# Substitutions in a minibinder against a phage virion morphogenesis protein

The target was a phage virion morphogenesis protein from Nostocales.

Target sequence: MTELIISIDDLLARAELREIESRIKNLRPAFASMGEFMMRRIDDNFRGQHDPDFVAWAPLSAAYRKRKKGTKILTESGRLRSSITYLATTVSVTVGTNTKYARAHQLGYSKRNLPARPYMGASAQDEEELGKILLDYLGGNP

Starting binder sequence: MNFPNAYSIDGKRFVKQLAMLQEEAEKELEEAEEEGDEEKKREVKRLLKLLKKIIAELTEEEEMREQREAEDDEDD

Predicted starting complex, target first:
């Protein structure tokens, strides 16, 4: 992965030193922006029915669909999707959900013939964008 | 308590990028000293001090959290 580093001259051309100092002292807004980005990526994964690397989810098995009515499947997916949130600090951000079936959706549950349908995670391109978010924060997000 | 399904972005993962910026700033300081550019020298010294502080905070906070979690898992 190519690392994107803003040079010191680029930072000073984009922002006053006082602004850069205040941003370095408090990275929480950068982590919040990363959280917002990941929430959008997760929402896109649900909409596209693909994992974080854009690989399509396996179709639901006939056995699983027989046990669950279509409307319940849509309702549970909608509740999971709408429950995603993030918690940002000055040193980290965690994106997650407390919905009961969150792990089964992500990892699958073979006892119920539920294949994995991953939505949580970051691609290599996402990791690059997360780094860019930090640098754009420091430089004043031109 | 943690989310049943979560993805965490730990600030420690950006320490390498911050260290690369710090290294570049050190080169800028040397150039400013050779040129006698006192304003640039002062600015870069302040930036270096802040970079050292945040890199230490990102590294120290992770180490303290891991130690605290290990102590909490330790019985009596």
């Amino acid at each position: 992965m190519t690392e994107l580093i803003i040079s010191i001259d680029d930072l000073l051309a984009r922002a006053e030193l006082r602004e850069i100092e205040s941003r370095i002292k408090n990275l929480r807004p950068a982590f919040a922006s990363m959280g917002e980005f990941m929430m959008r990526r997760i929402d896109d994964n649900f909409r596209g029915q693909h994992d974080p690397d854009f690989v399509a989810w396996a179709p639901l098995s006939a056995a699983y669909r027989k046990r669950k009515k279509g409307t319940k499947i849509l309702t549970e997916s909608g509740r999971l999707r709408s429950s995603i949130t993030y918690l940002a600090t000055t040193v980290s951000v965690t994106v997650g959900t407390n919905t009961k079936y969150a792990r089964a959706h992500q990892l699958g549950y073979s006892k119920r013939n539920l294949p994995a349908r991953p939505y949580m995670g970051a691609s290599a391109q996402d990791e690059e964008e997360l780094g860019k978010i930090l640098l754009d924060y420091l430089g004043g997000n031109p | 308590m943690n989310f049943p399904n979560a993805y965490s972005i730990d600030g420690k993962r950006f320490v390498k990028q911050l260290a690369m910026l710090q290294e570049e700033a050190e080169k800028e300081l040397e150039e400013a000293e050779e040129e006698g550019d006192e304003e640039k020298k002062r600015e870069v010294k302040r930036l270096l001090k802040l970079l050292k502080k945040i890199i230490a905070e990102l590294t120290e906070e992770e180490e303290m959290r891991e130690q605290r979690e290990a102590e909490d898992d330790e019985d009596d």

Every structure and every effect on binding described here came from computation, not from experiment.

## R to E at position 46, I to L at position 54

In the starting binder, the first reference, R46 of the second helix formed a salt bridge with target E21, while I54 lay against target I24 and L27. After both substitutions, the binder was predicted to bind about as before, and the mutant was set aside. E46 traded the salt bridge for contact with target L17, and L54 kept the same partners, as might be expected of a similar hydrophobic side chain.

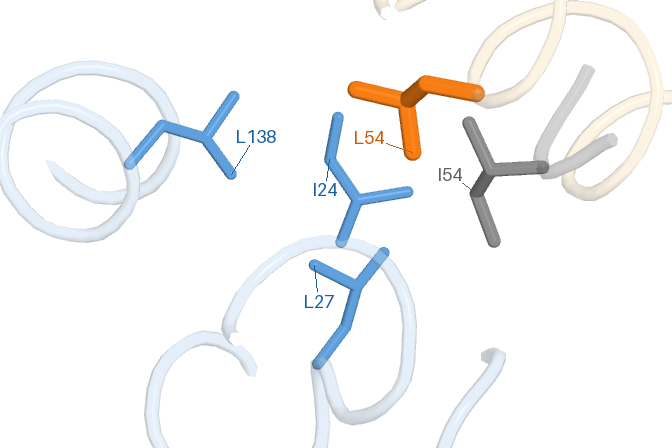
I to L at position 54 near target I24, L27 and L138, with the old side chain gray, the new one orange and target residues blue. Throughout, dashed lines are the polar contacts of just the one model drawn; the discussion ignores those that don't recur across predictions.

## N to P at position 2, I to L at position 54

Binder N2, in the opening loop, grazed target N98, and I54 touched target I24 and L27. In silico, this pair raised the predicted affinity, and the mutant became the reference. Both new residues kept those partners, while binder L47 reached target E21 and binder E57 reached target V91. Proline may have stiffened the loop, but the local contacts did not explain the gain.

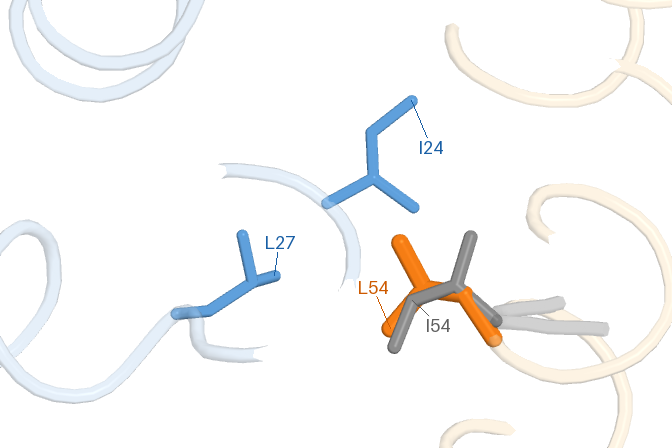
I to L at position 54, beside target I24 and L27.

## I to T at position 9, L to N at position 58

On the binder's strand, I9 nestled among target M34, V93 and L130 and paired its backbone with V93. Binder L58 touched target V91. With these substitutions included, the binder was expected to fall far short of the reference. Neither polar replacement held a steady contact, and binder G11 lost its backbone hydrogen bond to target V91. Removing hydrophobic anchors probably loosened this end of the strand.

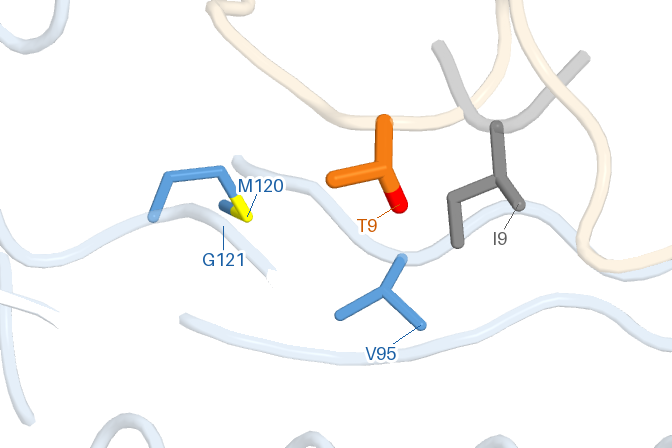
I to T at position 9, with the old binder overlaid on the new pose, near target V95, M120 and G121.

## N to R at position 5, G to S at position 11

Binder N5 paired its backbone with target T97, touched target Q106 and hydrogen-bonded to target Y119. G11, beginning the binder's first helix, made a backbone bond with target V91. The binder with both substitutions was predicted to underperform the reference badly. The backbone bonds survived, but R5 exchanged Q106 and Y119 for target A102. That exchange, or the loss of glycine's conformational freedom, could have been responsible.

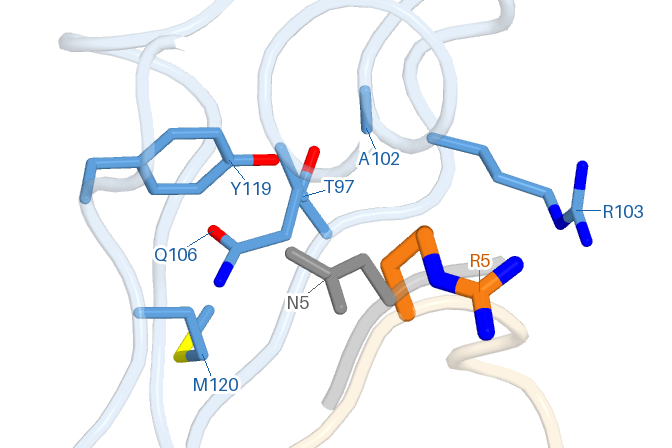
N to R at position 5, near target T97, A102, Q106 and Y119.

## P to K at position 4, L to K at position 50

Binder P4 rested on target T97 and N98, and L50 on target E21 and K25. For predicted binding, the pair was beneficial, and it was carried forward. K4 made backbone hydrogen bonds with T97 and N98, plausibly helped by the amide hydrogen that proline lacks. K50 kept its neighbours and added a salt bridge to E21. Either change could have supplied the gain.

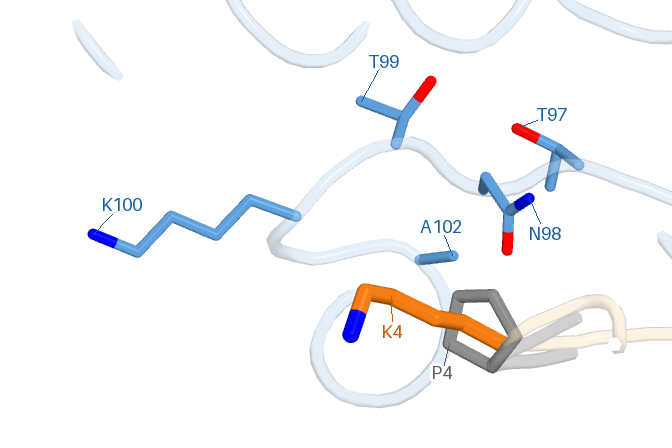
P to K at position 4, beside target T97 and N98.

## F to G at position 3, K to L at position 50

Binder F3 covered the target's strands at T85, L87 and T94 through T97, while K50 bridged to target E21. After these substitutions, the binder was predicted to bind more loosely than the reference. G3 only brushed T97, the salt bridge vanished, and binder K4 lost its pairing with T97. Binder P2 moved onto target Y86, L87 and T94, apparently without making up the loss.

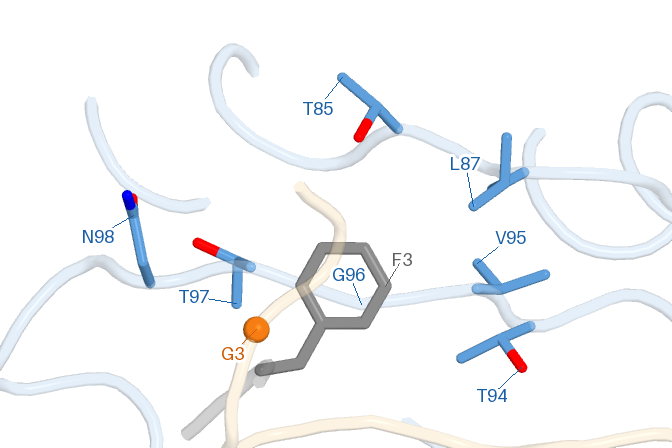
F to G at position 3, near target T85, L87, T94 and T97.

## A to Y at position 6, G to F at position 11

Binder A6 made only glancing contact with target T94 through G96 and M120, and G11 bonded to the backbone of target V91. In silico, the pair sharply lowered the expected affinity relative to the reference. Yet Y6 leaned on T94, and F11 reached target L27, F31 and V91. Added contact was apparently no guarantee of fit, and the rings may have crowded the strand.

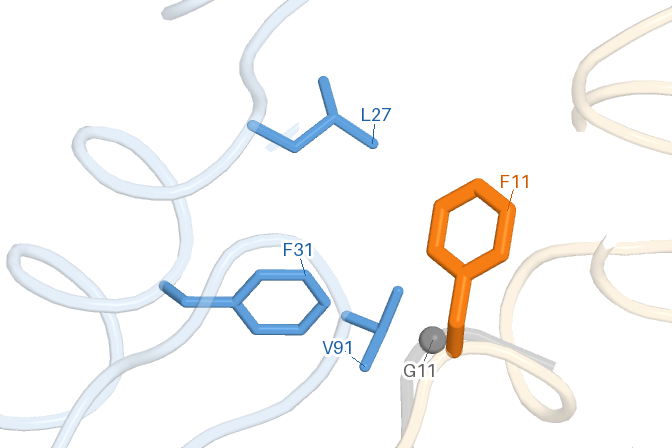
G to F at position 11, near target L27, F31 and V91.

## A to L at position 6, L to N at position 54

Binder A6 skimmed the target's strand, whereas L54 sat against target I24 and L27. With both substitutions present, the binder was predicted to trail the reference by a wide margin. L6 paired with target V95 and touched residues including target Y119 and M120. N54 kept its neighbours and hydrogen-bonded to the I24 backbone. Burying a polar amide on that hydrophobic patch may have been costly, though strain from L6 was also possible.

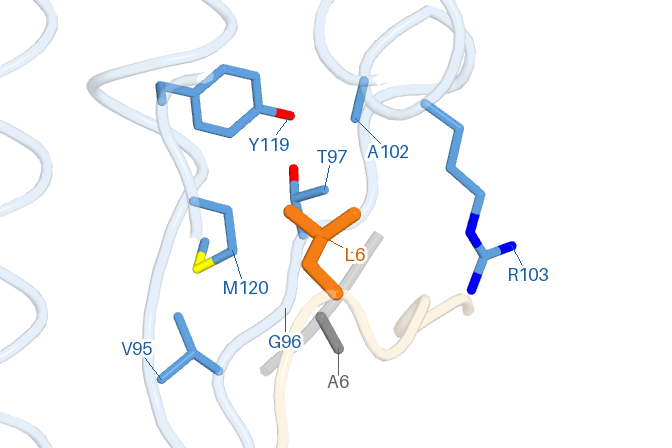
A to L at position 6, near target V95, A102, Y119 and M120.

## N to Y at position 5, G to R at position 11

In the current reference, binder N5 hydrogen-bonded to target Q106 and Y119, and G11 to target V91. The binder with these substitutions greatly underperformed the reference in the predictions. Y5 lost the bonds to Q106 and Y119, R11 reached target I24 and L27, and the binder shifted on the target. Making room for arginine may have forced that movement.

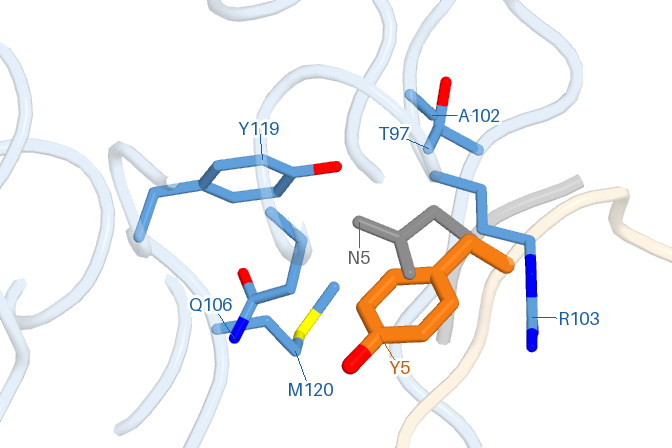
N to Y at position 5, near target Q106, Y119 and M120.

## N to F at position 5, L to F at position 47

Besides making its hydrogen bonds, binder N5 touched target A102, Q106 and M120. L47 met the target helix at I20 and E21. For computed binding, the pair was beneficial, and this mutant became the reference.

F5 kept the backbone pairing with target T97 and settled among target A102, R103, Q106, Y119 and M120. F47 extended to target L17 and I24, and binder R13 engaged target M1, T2 and L4. Broader packing probably outweighed the lost side-chain hydrogen bonds, although neither ring was tested alone.

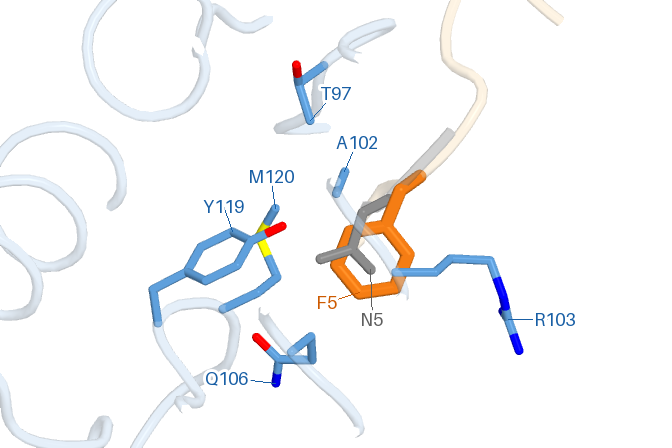
N to F at position 5, near target A102, R103, Q106, Y119 and M120.

## R to I at position 46, F to L at position 47

Binder R46 formed a salt bridge with target E21, and F47 spanned target L17, I20, E21 and I24. After both substitutions, the binder was expected to hold the target less tightly than the reference did. I46 touched E21 without a complementary charge, L47 missed L17 and I24, and binder R13 lost contacts with the target's N-terminus. Each loss may have contributed.

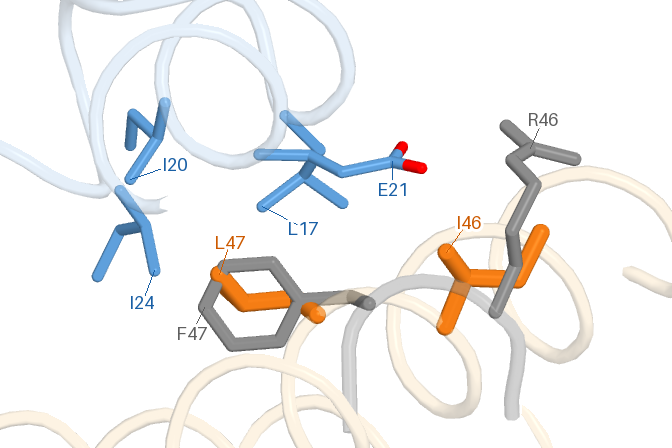
F to L at position 47 and R to I at position 46, near target L17, I20, E21 and I24.

## F to L at position 47, K to L at position 50

Binder F47 and K50 both touched target E21 and I24, with K50 forming a salt bridge to E21. In silico, the two leucines lowered the predicted affinity, so the reference stood. L47 retained only E21, L50 lost the bridge, and binder R13 again lost its bonds to target T2 and L4. Together with the previous mutant, this suggested that the ring mattered, but both mutants also removed a positive charge.

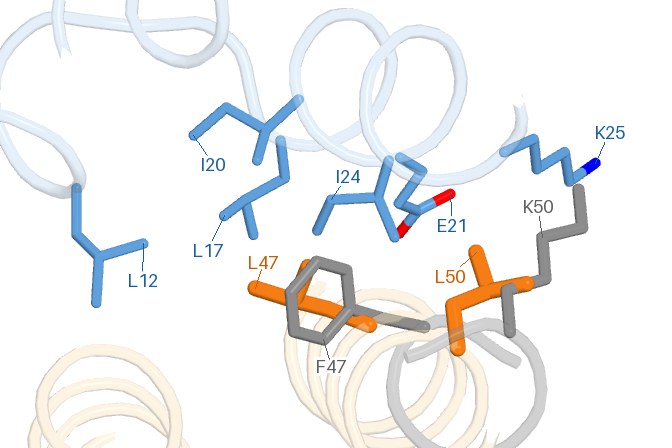
F to L at position 47 and K to L at position 50, near target L17, E21, I24 and K25.

## Y to M at position 7, L to Q at position 18

Binder Y7 lay against target M38, M120, G121 and A122 and paired with target V95. Binder L18 had no lasting target contact. With this pair included, the binder was expected to perform far below the reference. M7 lost A122, Q18 grazed target L134, and binder R13 let go of target T2 and L4. Methionine may have filled the site poorly, or glutamine may have disturbed the binder's own packing.

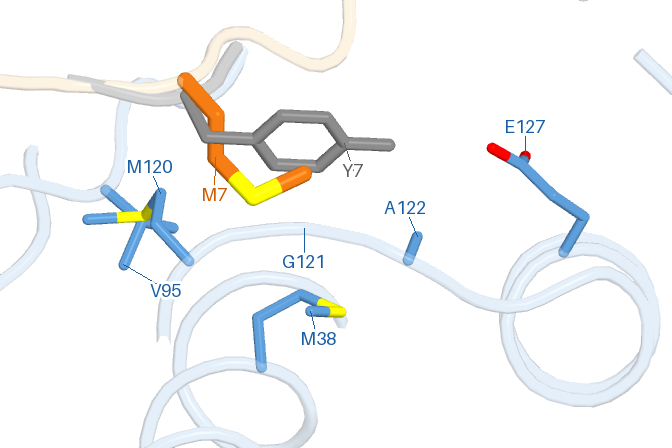
Y to M at position 7, near target M38, M120, G121 and A122.

## I to Y at position 9, E to I at position 28

Binder I9 occupied the patch formed by target M34, V93 and L130, and E28 touched target L17. The binder with both substitutions was modelled as much weaker than the reference. Y9 kept its backbone bond to V93 but no longer packed against it, and I28 only brushed target L12. Considered alongside the earlier threonine, tyrosine suggested that position 9 needed to be both compact and nonpolar.

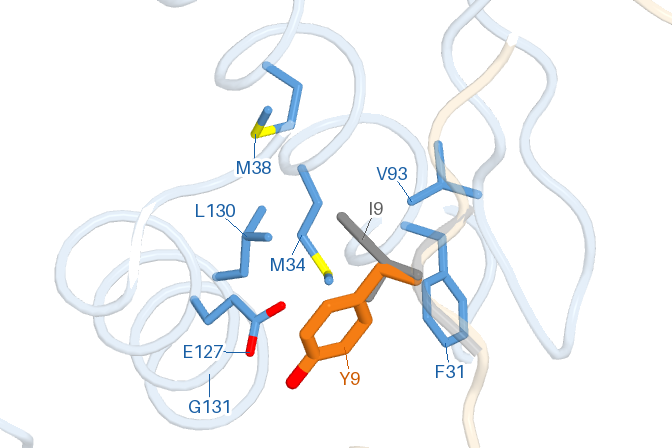
I to Y at position 9, near target M34, V93 and L130.

## F to L at position 3, G to A at position 11

Binder F3 covered target T85 through L87, T94, G96 and T97, while G11 bonded to target V91. For predicted binding, the pair was very harmful, and the reference was retained. L3 lost Y86 and T94, and A11 pressed on target F31 and V91. Binder K4 lost its pairing with T97, and binder I9 left target M34. Even a methyl group at position 11 may have displaced the strand, although the smaller L3 could have shared the blame.

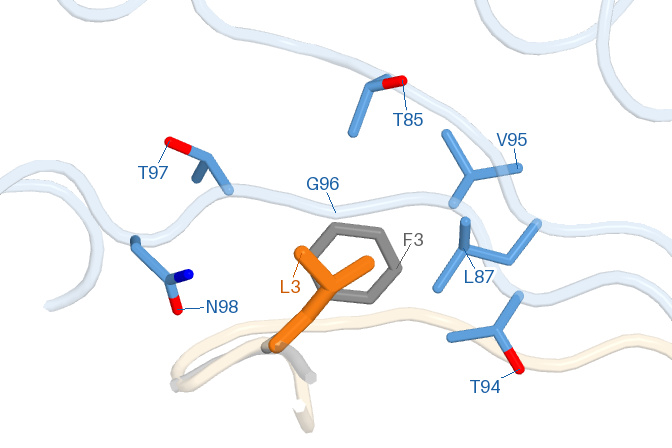
F to L at position 3, near target T85, L87, T94 and T97.

## R to I at position 13, E to R at position 57

Binder R13 held target M1, T2 and L4 and formed a salt bridge with target E127, whereas E57 scarcely met target V91. After these substitutions, predicted binding was weaker than that of the reference. I13 made no stable target contact and R57 remained peripheral, so losing arginine at position 13 seemed the likelier cause.

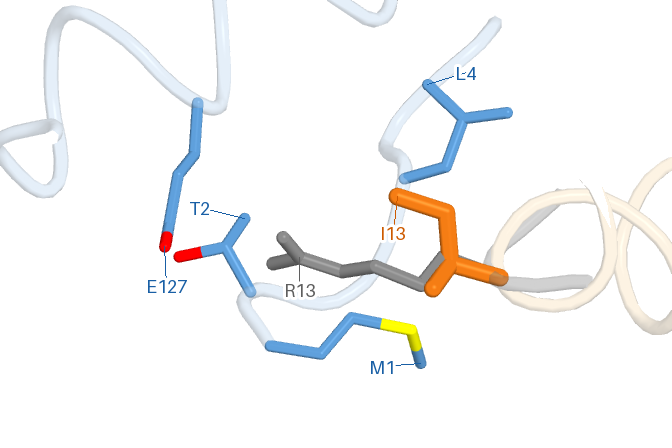
R to I at position 13, near target M1, T2, L4 and E127.

## The final design and what the target favored

The best design was the mutant that introduced N to F at position 5 and L to F at position 47. It inherited P2, K4, K50 and L54 from earlier references and was predicted to bind far better than the starting binder.

Final binder sequence: MPFKFAYSIDGKRFVKQLAMLQEEAEKELEEAEEEGDEEKKREVKRFLKKLKKLIAELTEEEEMREQREAEDDEDD

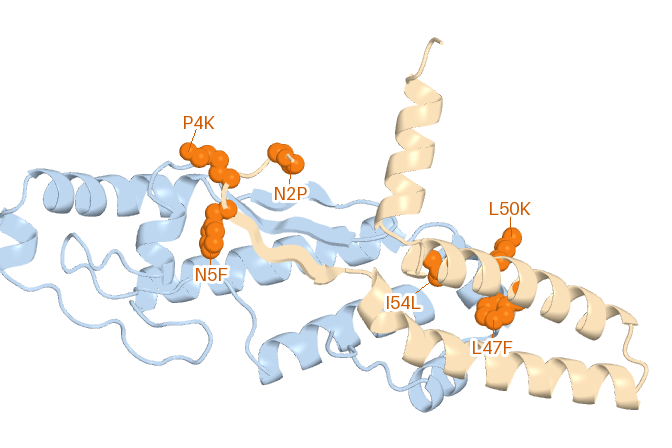
The final complex, with the target pale blue, the binder pale orange and side chains that differ from the start as orange spheres.

Because substitutions came in pairs, preferences at single positions remained inferences. The predictions favored a binder strand paired with target V93, V95 and T97, with a backbone amide free to bond at position 4. They favored aromatic side chains at binder positions 3, 5 and 7, a small residue at 6, a compact hydrophobic one at 9 and glycine at 11. On the binder's helices, they favored arginine at 13 facing target E127, positive charges at 46 and especially 50 facing target E21, phenylalanine at 47, and an aliphatic residue at 54 against target I24 and L27.

The changes to avoid, according to the predictions, were any side chain at binder position 11, bulk at 6, polar groups at the hydrophobic positions 9, 54 and 58, and removal of the rings at 3, 7 and 47.